# Substitutions in an antibody Fv designed against a nuclease domain protein

The target was the Phage-Barnase-EndoU-ColicinE5/D-RelE like nuclease 2 domain-containing protein.

Target sequence: MELEEPVLKILRKKYQPSSFIETHCNRYDMAFKTDKEGDAIVLVLGRKDDTGHIKGERFTRRLRQMANGRIVKEYWEHKGKAS

Starting Fv, with heavy (HC) and light (LC) chains each numbered sequentially: VH: EVQLVESGGGLVQPGGSLRLSCAASGFTFSNYAMNWVRQAPGKGLEWVGEIRNRNGKTTTHYAESVKGRFTISRDDSKNSLYLQMNSLKTEDTAVYYCARITPSYFWNENDDDNDDPWGQGTTVTVSS VL: DIVMTQTPLSLSVTPGQPASISCKSSQSRFEFLLEYLSNWVLQKPGQSPQRLIYEASNRASGVPDRFSGSGSGTDFTLKISRVEAEDVGVYYCMQLDAVYTFGQGTKLEIK

In silico complex, binder last:
Amino acid sequence: MELEEPVLKILRKKYQPSSFIETHCNRYDMAFKTDKEGDAIVLVLGRKDDTGHIKGERFTRRLRQMANGRIVKEYWEHKGKAS
Amino acid sequence: EVQLVESGGGLVQPGGSLRLSCAASGFTFSNYAMNWVRQAPGKGLEWVGEIRNRNGKTTTHYAESVKGRFTISRDDSKNSLYLQMNSLKTEDTAVYYCARITPSYFWNENDDDNDDPWGQGTTVTVSS
Amino acid sequence: DIVMTQTPLSLSVTPGQPASISCKSSQSRFEFLLEYLSNWVLQKPGQSPQRLIYEASNRASGVPDRFSGSGSGTDFTLKISRVEAEDVGVYYCMQLDAVYTFGQGTKLEIK
Repeated sequence: MELEEPVLKILRKKYQPSSFIETHCNRYDMAFKTDKEGDAIVLVLGRKDDTGHIKGERFTRRLRQMANGRIVKEYWEHKGKAS
Repeated sequence: EVQLVESGGGLVQPGGSLRLSCAASGFTFSNYAMNWVRQAPGKGLEWVGEIRNRNGKTTTHYAESVKGRFTISRDDSKNSLYLQMNSLKTEDTAVYYCARITPSYFWNENDDDNDDPWGQGTTVTVSS
Repeated sequence: DIVMTQTPLSLSVTPGQPASISCKSSQSRFEFLLEYLSNWVLQKPGQSPQRLIYEASNRASGVPDRFSGSGSGTDFTLKISRVEAEDVGVYYCMQLDAVYTFGQGTKLEIK
């Protein structure tokens, strides 16, 4: 499963560090967590159920970095369904 | 071989200061977040703090118990990590470990991300 | 603050028998993602800690396959299929969130 560009645009933004963010994109509900630098690192994408938990697919961000912490490549790895 | 070697531990009185060093070898030091973790006598592990390079900036994060008293720094040209400890308390008595802790969302093209070493530790005793 | 609670805190095992250690995170809002932040660390007697498991279930380099990790939500388990004398030490679960948090440790001993 590949993430669509509108979702990726949301995920590329900088957010409050170490935070849980809930939002939506088109017909998807999204929840993701940011690291200490404010970058999104883990994501669930799907639809909220009656309990407010998102049922859908989980992703982890992969960041290739070079010397001095410069990010030179990023992608989201599909990890399977939220149980 | 990836290695981390701590030094600078010793005996110090409450209110005193001490500076720990960690020499790194066998990996591209500037690419990794580096951590200090401590272990009080007979107790478990406690994270002290982290220093990382991100987007050309160096950032630090600390456990609440040491915030404002401890300062982590690094010198990437010397492959060295430092912990400056000020206003020491008896509760700071511990073995201090230098550790490379790599969250799974990072990887570096020249290193094995599965091999996160810890040093041998250096002992700090804060006592009257 | 997140608390990682390990059970048991002490375990005495006959060589060749299995062992199982549980870890529970107090963090509930992010439970669907916690496994990607979860690690296991072993401290052998007189040695510094070493990583065993990352992302709840992946063995670190050089870790024997008798070690396995599992878990989802807030509950994580480390299993040793056949305990050997070299496995003695203190096992810590660890969560790599904004604050890195260790469990209390589980001391494994040979009977």

All structures and binding effects described here were predicted by computation, not measured.

Variant 1. HC N31S was predicted to improve binding. In CDR-H1, the asparagine had hydrogen-bonded to the backbone of target A67. Serine gave up that bond but kept a backbone hydrogen bond to target Q65 and contact with target M66. Nearby, HC T28 settled against target A67, and HC S30 formed hydrogen bonds with the backbone of target N68. The smaller side chain may have let the loop seat more closely. This variant became the parent sequence.

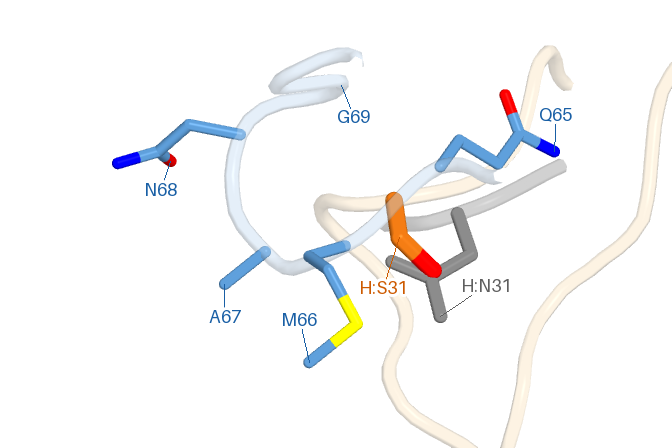
HC N31S beside target Q65 to G69, with the old side chain in gray, the new one in orange and target residues in blue. Only one of the repeated predictions is pictured each time, with dashes for its possible hydrogen bonds; a bond that most other predictions lack is treated as absent in the text.

Variant 2. Under HC W107E, modelled binding to the target was better. This CDR-H3 tryptophan had rested against target R62, L63, R64 and Y75. Glutamate preserved the backbone pairing with target L63 and Q65 while adding a salt bridge to R64 and a hydrogen bond to Y75. An acidic group apparently suited this arginine-bearing strand better than a large aromatic ring. The substitution joined the parent sequence.

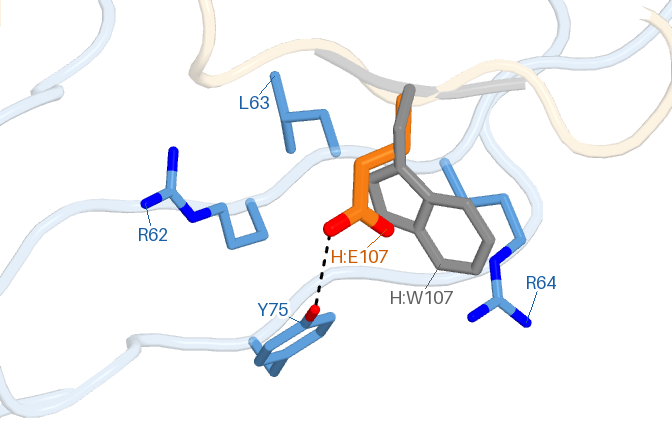
HC W107E with target R62, L63, R64 and Y75.

Variant 3. There was reason to expect that HC R52H made binding neither appreciably stronger nor weaker. The CDR-H2 arginine had only grazed target E37 and Q65, whereas histidine hydrogen-bonded to Q65. Losses elsewhere, including the contact of HC W47 with target K36, may have offset that gain. Arginine was retained.

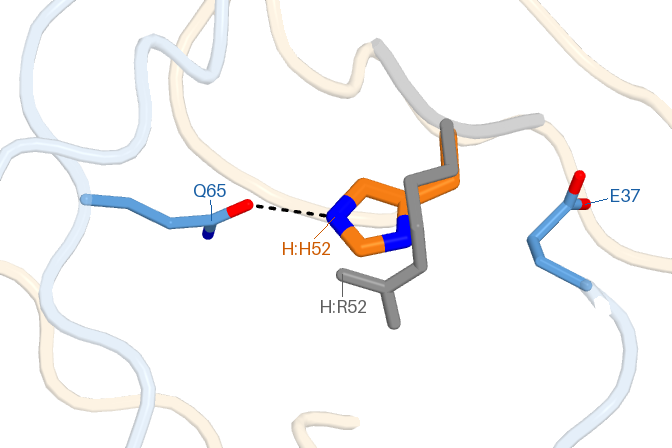
HC R52H with target E37 and Q65.

Variant 4. The predicted affinity conferred by HC S31L together with LC F32L trailed that of the parent sequence by a wide margin. In CDR-L1, leucine still touched target V44 but lacked the backbone hydrogen bond to target R58. In CDR-H1, leucine lay against target Q65 instead of M66, and neighboring HC T28 and S30 lost contacts with target A67 and N68. Extra bulk may have unseated that loop, although the two effects could not be separated. Neither substitution was kept.

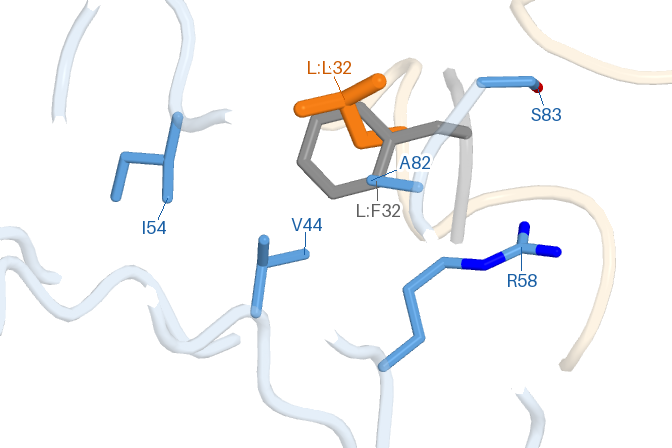
LC F32L with target V44, I54, R58, A82 and S83.

Variant 5. Put simply, HC S30Y was predicted to make the antibody hold the target less tightly. The CDR-H1 serine had hydrogen-bonded to the backbone of the target loop at N68 and G69. Tyrosine leaned on both residues without those bonds, and HC S31 lost contact with target M66. The ring was probably too large for the close approach that hydrogen bonding required. Serine stayed.

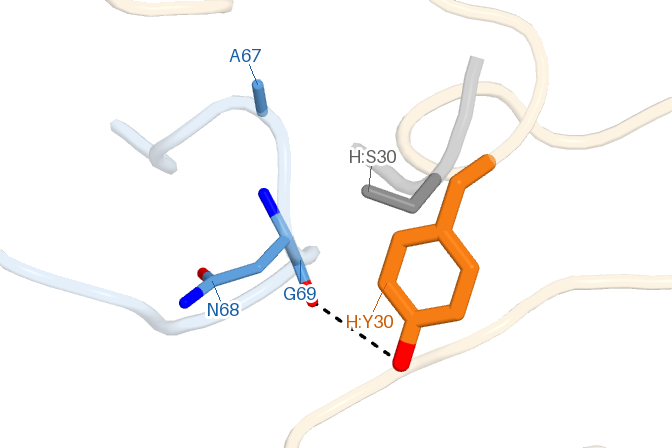
HC S30Y with target A67, N68 and G69.

Variant 6. For HC S30H combined with HC N53Y, the prediction was weaker binding. Histidine engaged target A67 in place of the serine's bonds to N68 and G69. In CDR-H2, tyrosine covered target N68 and G69, where asparagine had touched only N68. The new packing seemingly did not repay the lost hydrogen bonds, which included that between HC E107 and target Y75. The pair was set aside.

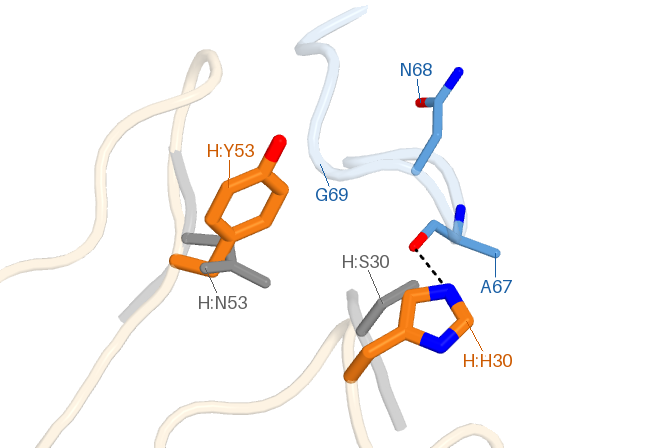
HC S30H and HC N53Y with target A67, N68 and G69.

Variant 7. Under LC Y36Q, computed binding was essentially unaffected. The CDR-L1 tyrosine had hydrogen-bonded to target R58 and lain against R58, T60 and K79. Glutamine instead touched target V42 and hydrogen-bonded to target T60 and the F59 backbone. One set of interactions appeared to stand in for the other, and the parent sequence was unchanged.

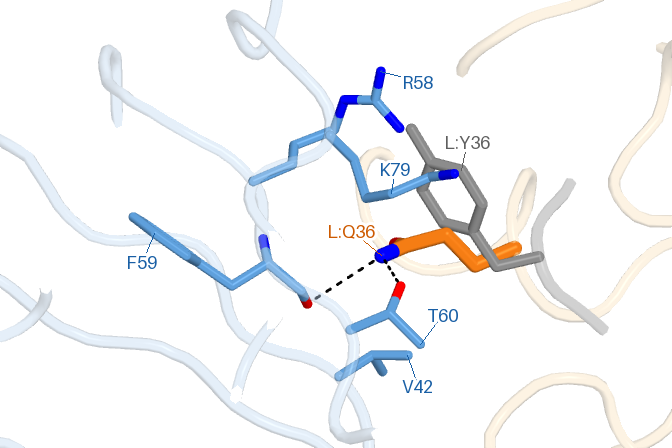
LC Y36Q with target V42, R58, F59, T60 and K79.

Variant 8. HC E107Q was expected to weaken binding. Glutamine maintained the backbone pairing with target L63 and Q65, but lost the salt bridge to R64, the hydrogen bond to Y75 and the packing against both. Because glutamine and glutamate are nearly the same size, the comparison pointed to negative charge as the useful feature. Glutamate was retained.

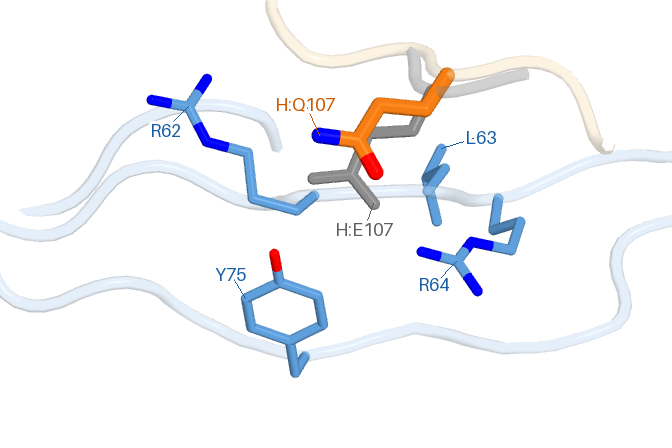
HC E107Q with target R62, L63, R64 and Y75.

Variant 9. The modelled affinity conferred by HC N55D roughly equalled that of the parent sequence. At this CDR-H2 position, both residues paired with the backbone of target G69, hydrogen-bonded to the backbone of target I71 and rested against I71. With shape and contacts conserved, the added charge seemed to matter little. The substitution was not carried forward.

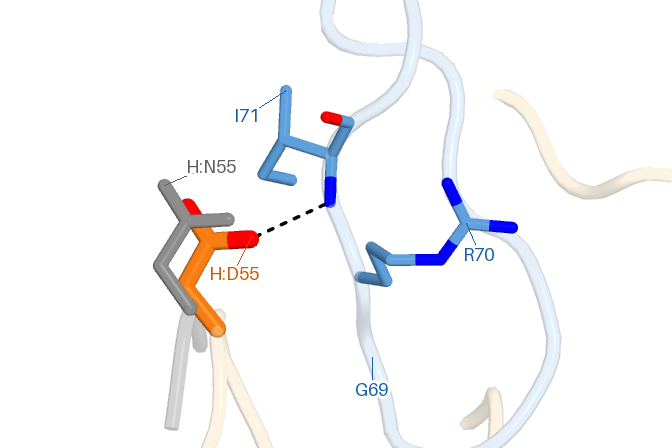
HC N55D with target G69, R70 and I71.

Variant 10. In plain terms, HC S30H alone was predicted to make the antibody stick far less tightly. Histidine touched target N68 but made none of the serine's hydrogen bonds, and HC N55 lost its bonds to target G69 and I71. A ring at HC position 30 thus appeared to disturb both CDR-H1 and CDR-H2. The milder penalty in variant 6 suggested that HC N53Y had partly compensated there. Serine again stayed.

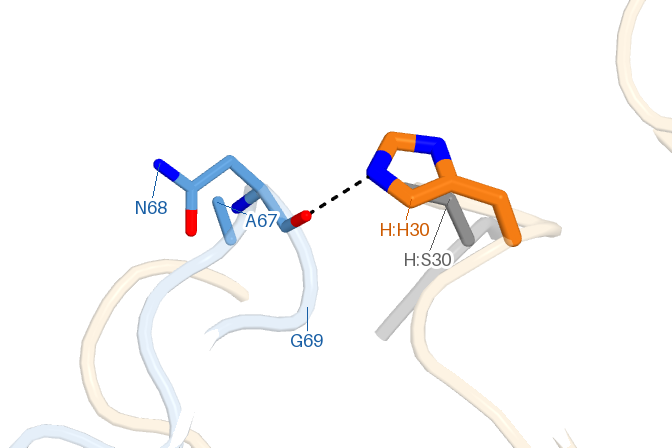
HC S30H with target A67, N68 and G69.

Variant 11. For HC G56Q, the computed verdict was much weaker binding. The CDR-H2 glycine had only brushed target N68, and glutamine found no stable partner. However, HC S30 lost its hold on target N68 and G69, despite new polar contacts elsewhere. Glycine permits backbone angles that other residues disfavor, so its replacement may have reshaped the loop and shifted the antibody on the target. Glycine was kept.

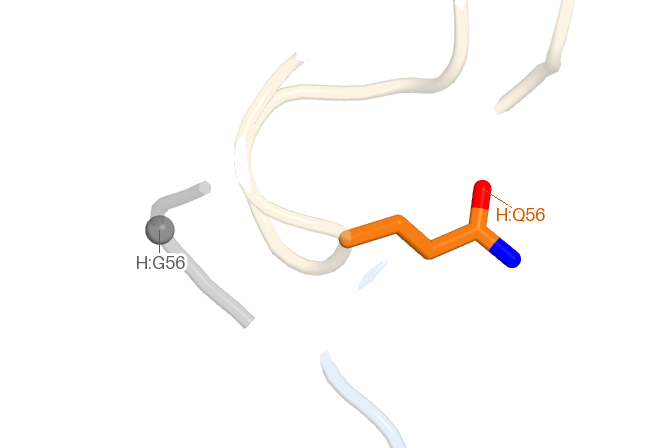
HC G56Q, with the old binder laid onto the new pose and no target residue near enough to draw.

Variant 12. Under HC N55Q and HC N108S together, predicted binding was worse. Glutamine reproduced the asparagine's contacts with target G69 and I71, while serine in CDR-H3 gave up a marginal contact with target Q65. Elsewhere, packing lapsed between HC S30 and target N68 and between HC R54 and target D39. These small changes did not clearly explain the result or assign it to either substitution. Neither was adopted.

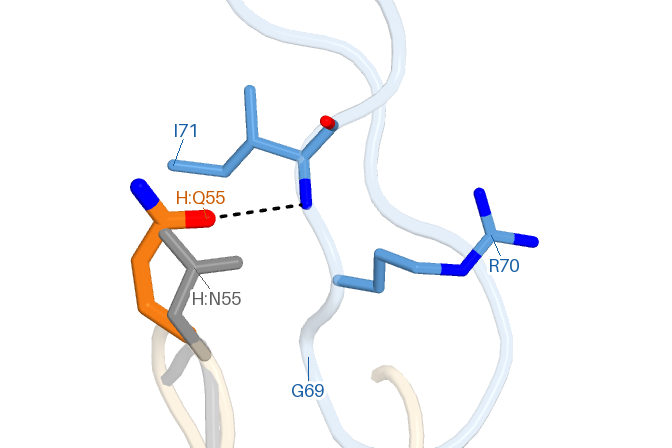
HC N55Q with target G69, R70 and I71.

Variant 13. There was reason to expect that LC F30L left binding strength about where it was. The CDR-L1 phenylalanine had lain against target F20, whereas leucine made no lasting contact. That aromatic pairing therefore seemed to contribute little. The parent sequence remained as it was.

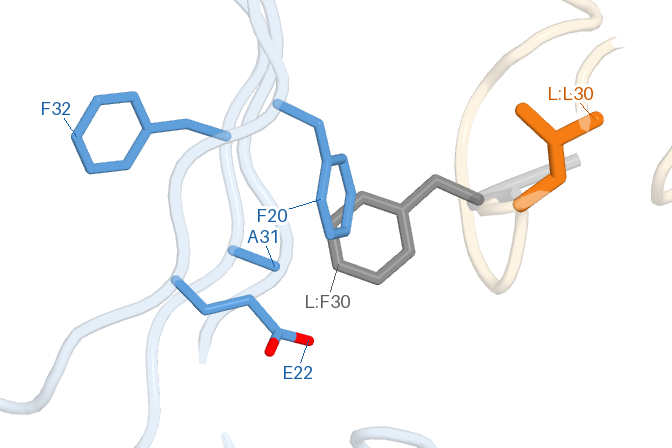
LC F30L with target F20, E22, A31 and F32.

Variant 14. The computed affinity conferred by HC F106I with LC F30G exceeded that of the parent sequence. In CDR-H3, isoleucine met target L63 and Q65 as phenylalanine had, while the LC glycine gave up contact with target F20. Elsewhere, HC R52 and R54 gained packing against target E37 and I71, respectively, and HC S30 lost its backbone bond to target G69. A compact, strand-favoring isoleucine or a more flexible CDR-L1 might have helped, but neither substitution was tested alone. Both entered the parent sequence.

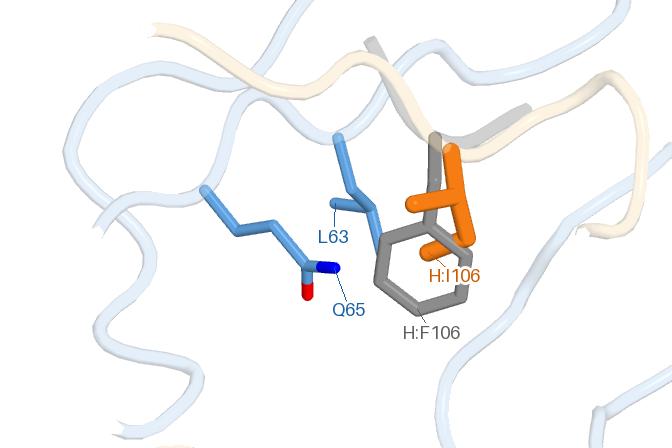
HC F106I with target L63 and Q65.

Variant 15. Put simply, HC Y105F with HC N108T was predicted to loosen the antibody's grip. Phenylalanine still lay against target D35 and I41 but, lacking the hydroxyl, could not hydrogen-bond to D35, and it no longer packed against target L63. Threonine lost the hydrogen bond that HC N108 now made to target Q65. The salt bridge from HC E107 to target R64 also disappeared. Either CDR-H3 substitution could have been responsible, and both were rejected.

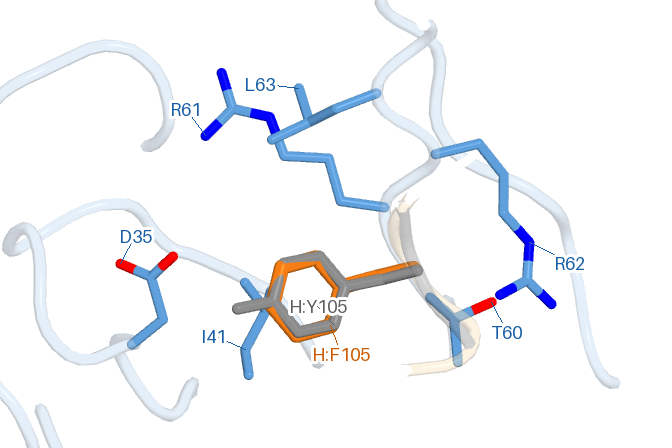
HC Y105F with target D35, I41 and T60 to L63.

Variant 16. For HC Y105K, the prediction was far weaker binding. Tyrosine had fitted against target D35, I41 and L63, hydrogen-bonding to D35 and pairing with the L63 backbone. Lysine lost all of these and touched only target R62. A flexible, positively charged chain was probably a poor match for a partly hydrophobic site beside arginines. Tyrosine was retained.

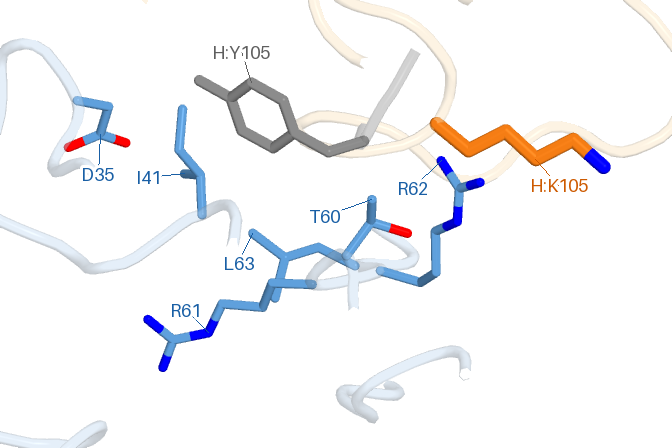
HC Y105K with target D35, I41 and T60 to L63.

The best design overall was variant 14, which carried HC N31S, HC F106I, HC W107E and LC F30G. It was predicted to bind far better than the starting Fv, and its interface was modelled with confidence.

Final sequence: VH: EVQLVESGGGLVQPGGSLRLSCAASGFTFSSYAMNWVRQAPGKGLEWVGEIRNRNGKTTTHYAESVKGRFTISRDDSKNSLYLQMNSLKTEDTAVYYCARITPSYIENENDDDNDDPWGQGTTVTVSS VL: DIVMTQTPLSLSVTPGQPASISCKSSQSRGEFLLEYLSNWVLQKPGQSPQRLIYEASNRASGVPDRFSGSGSGTDFTLKISRVEAEDVGVYYCMQLDAVYTFGQGTKLEIK

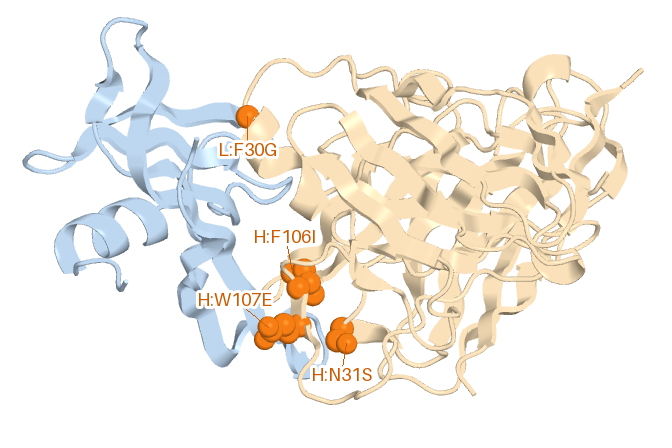
The final complex, with the target in pale blue, the antibody in pale orange and side chains that differ from the start as orange spheres.

Overall, the predictions favored a CDR-H3 whose backbone paired with the target strand at L63 and Q65. Along it, they preferred tyrosine at HC 105, offering a ring to target I41 and L63 and a hydroxyl to D35, and glutamate at HC 107, facing target R64 and Y75. The best design also had a hydrophobic isoleucine at HC 106 and a hydrogen-bonding asparagine at HC 108, although neither position was varied alone. Around the target loop at N68, the predictions favored small residues: serine at HC 30 and 31, and glycine at HC 56.

Further modelled support came from untested salt bridges, including HC R54 with target D35 and D39, and HC E50 and LC E35, E55 and D97 with target K36, R58, R62 and K33, respectively. Hydrophobic LC F32 and L33 covered target V44 and V42. HC 52 and 55 and LC 30 and 36 tolerated the single substitutions tried. The predictions argued against rings at HC 30, glutamine in place of HC G56, removal of the charge at HC 107 and lysine in place of HC Y105.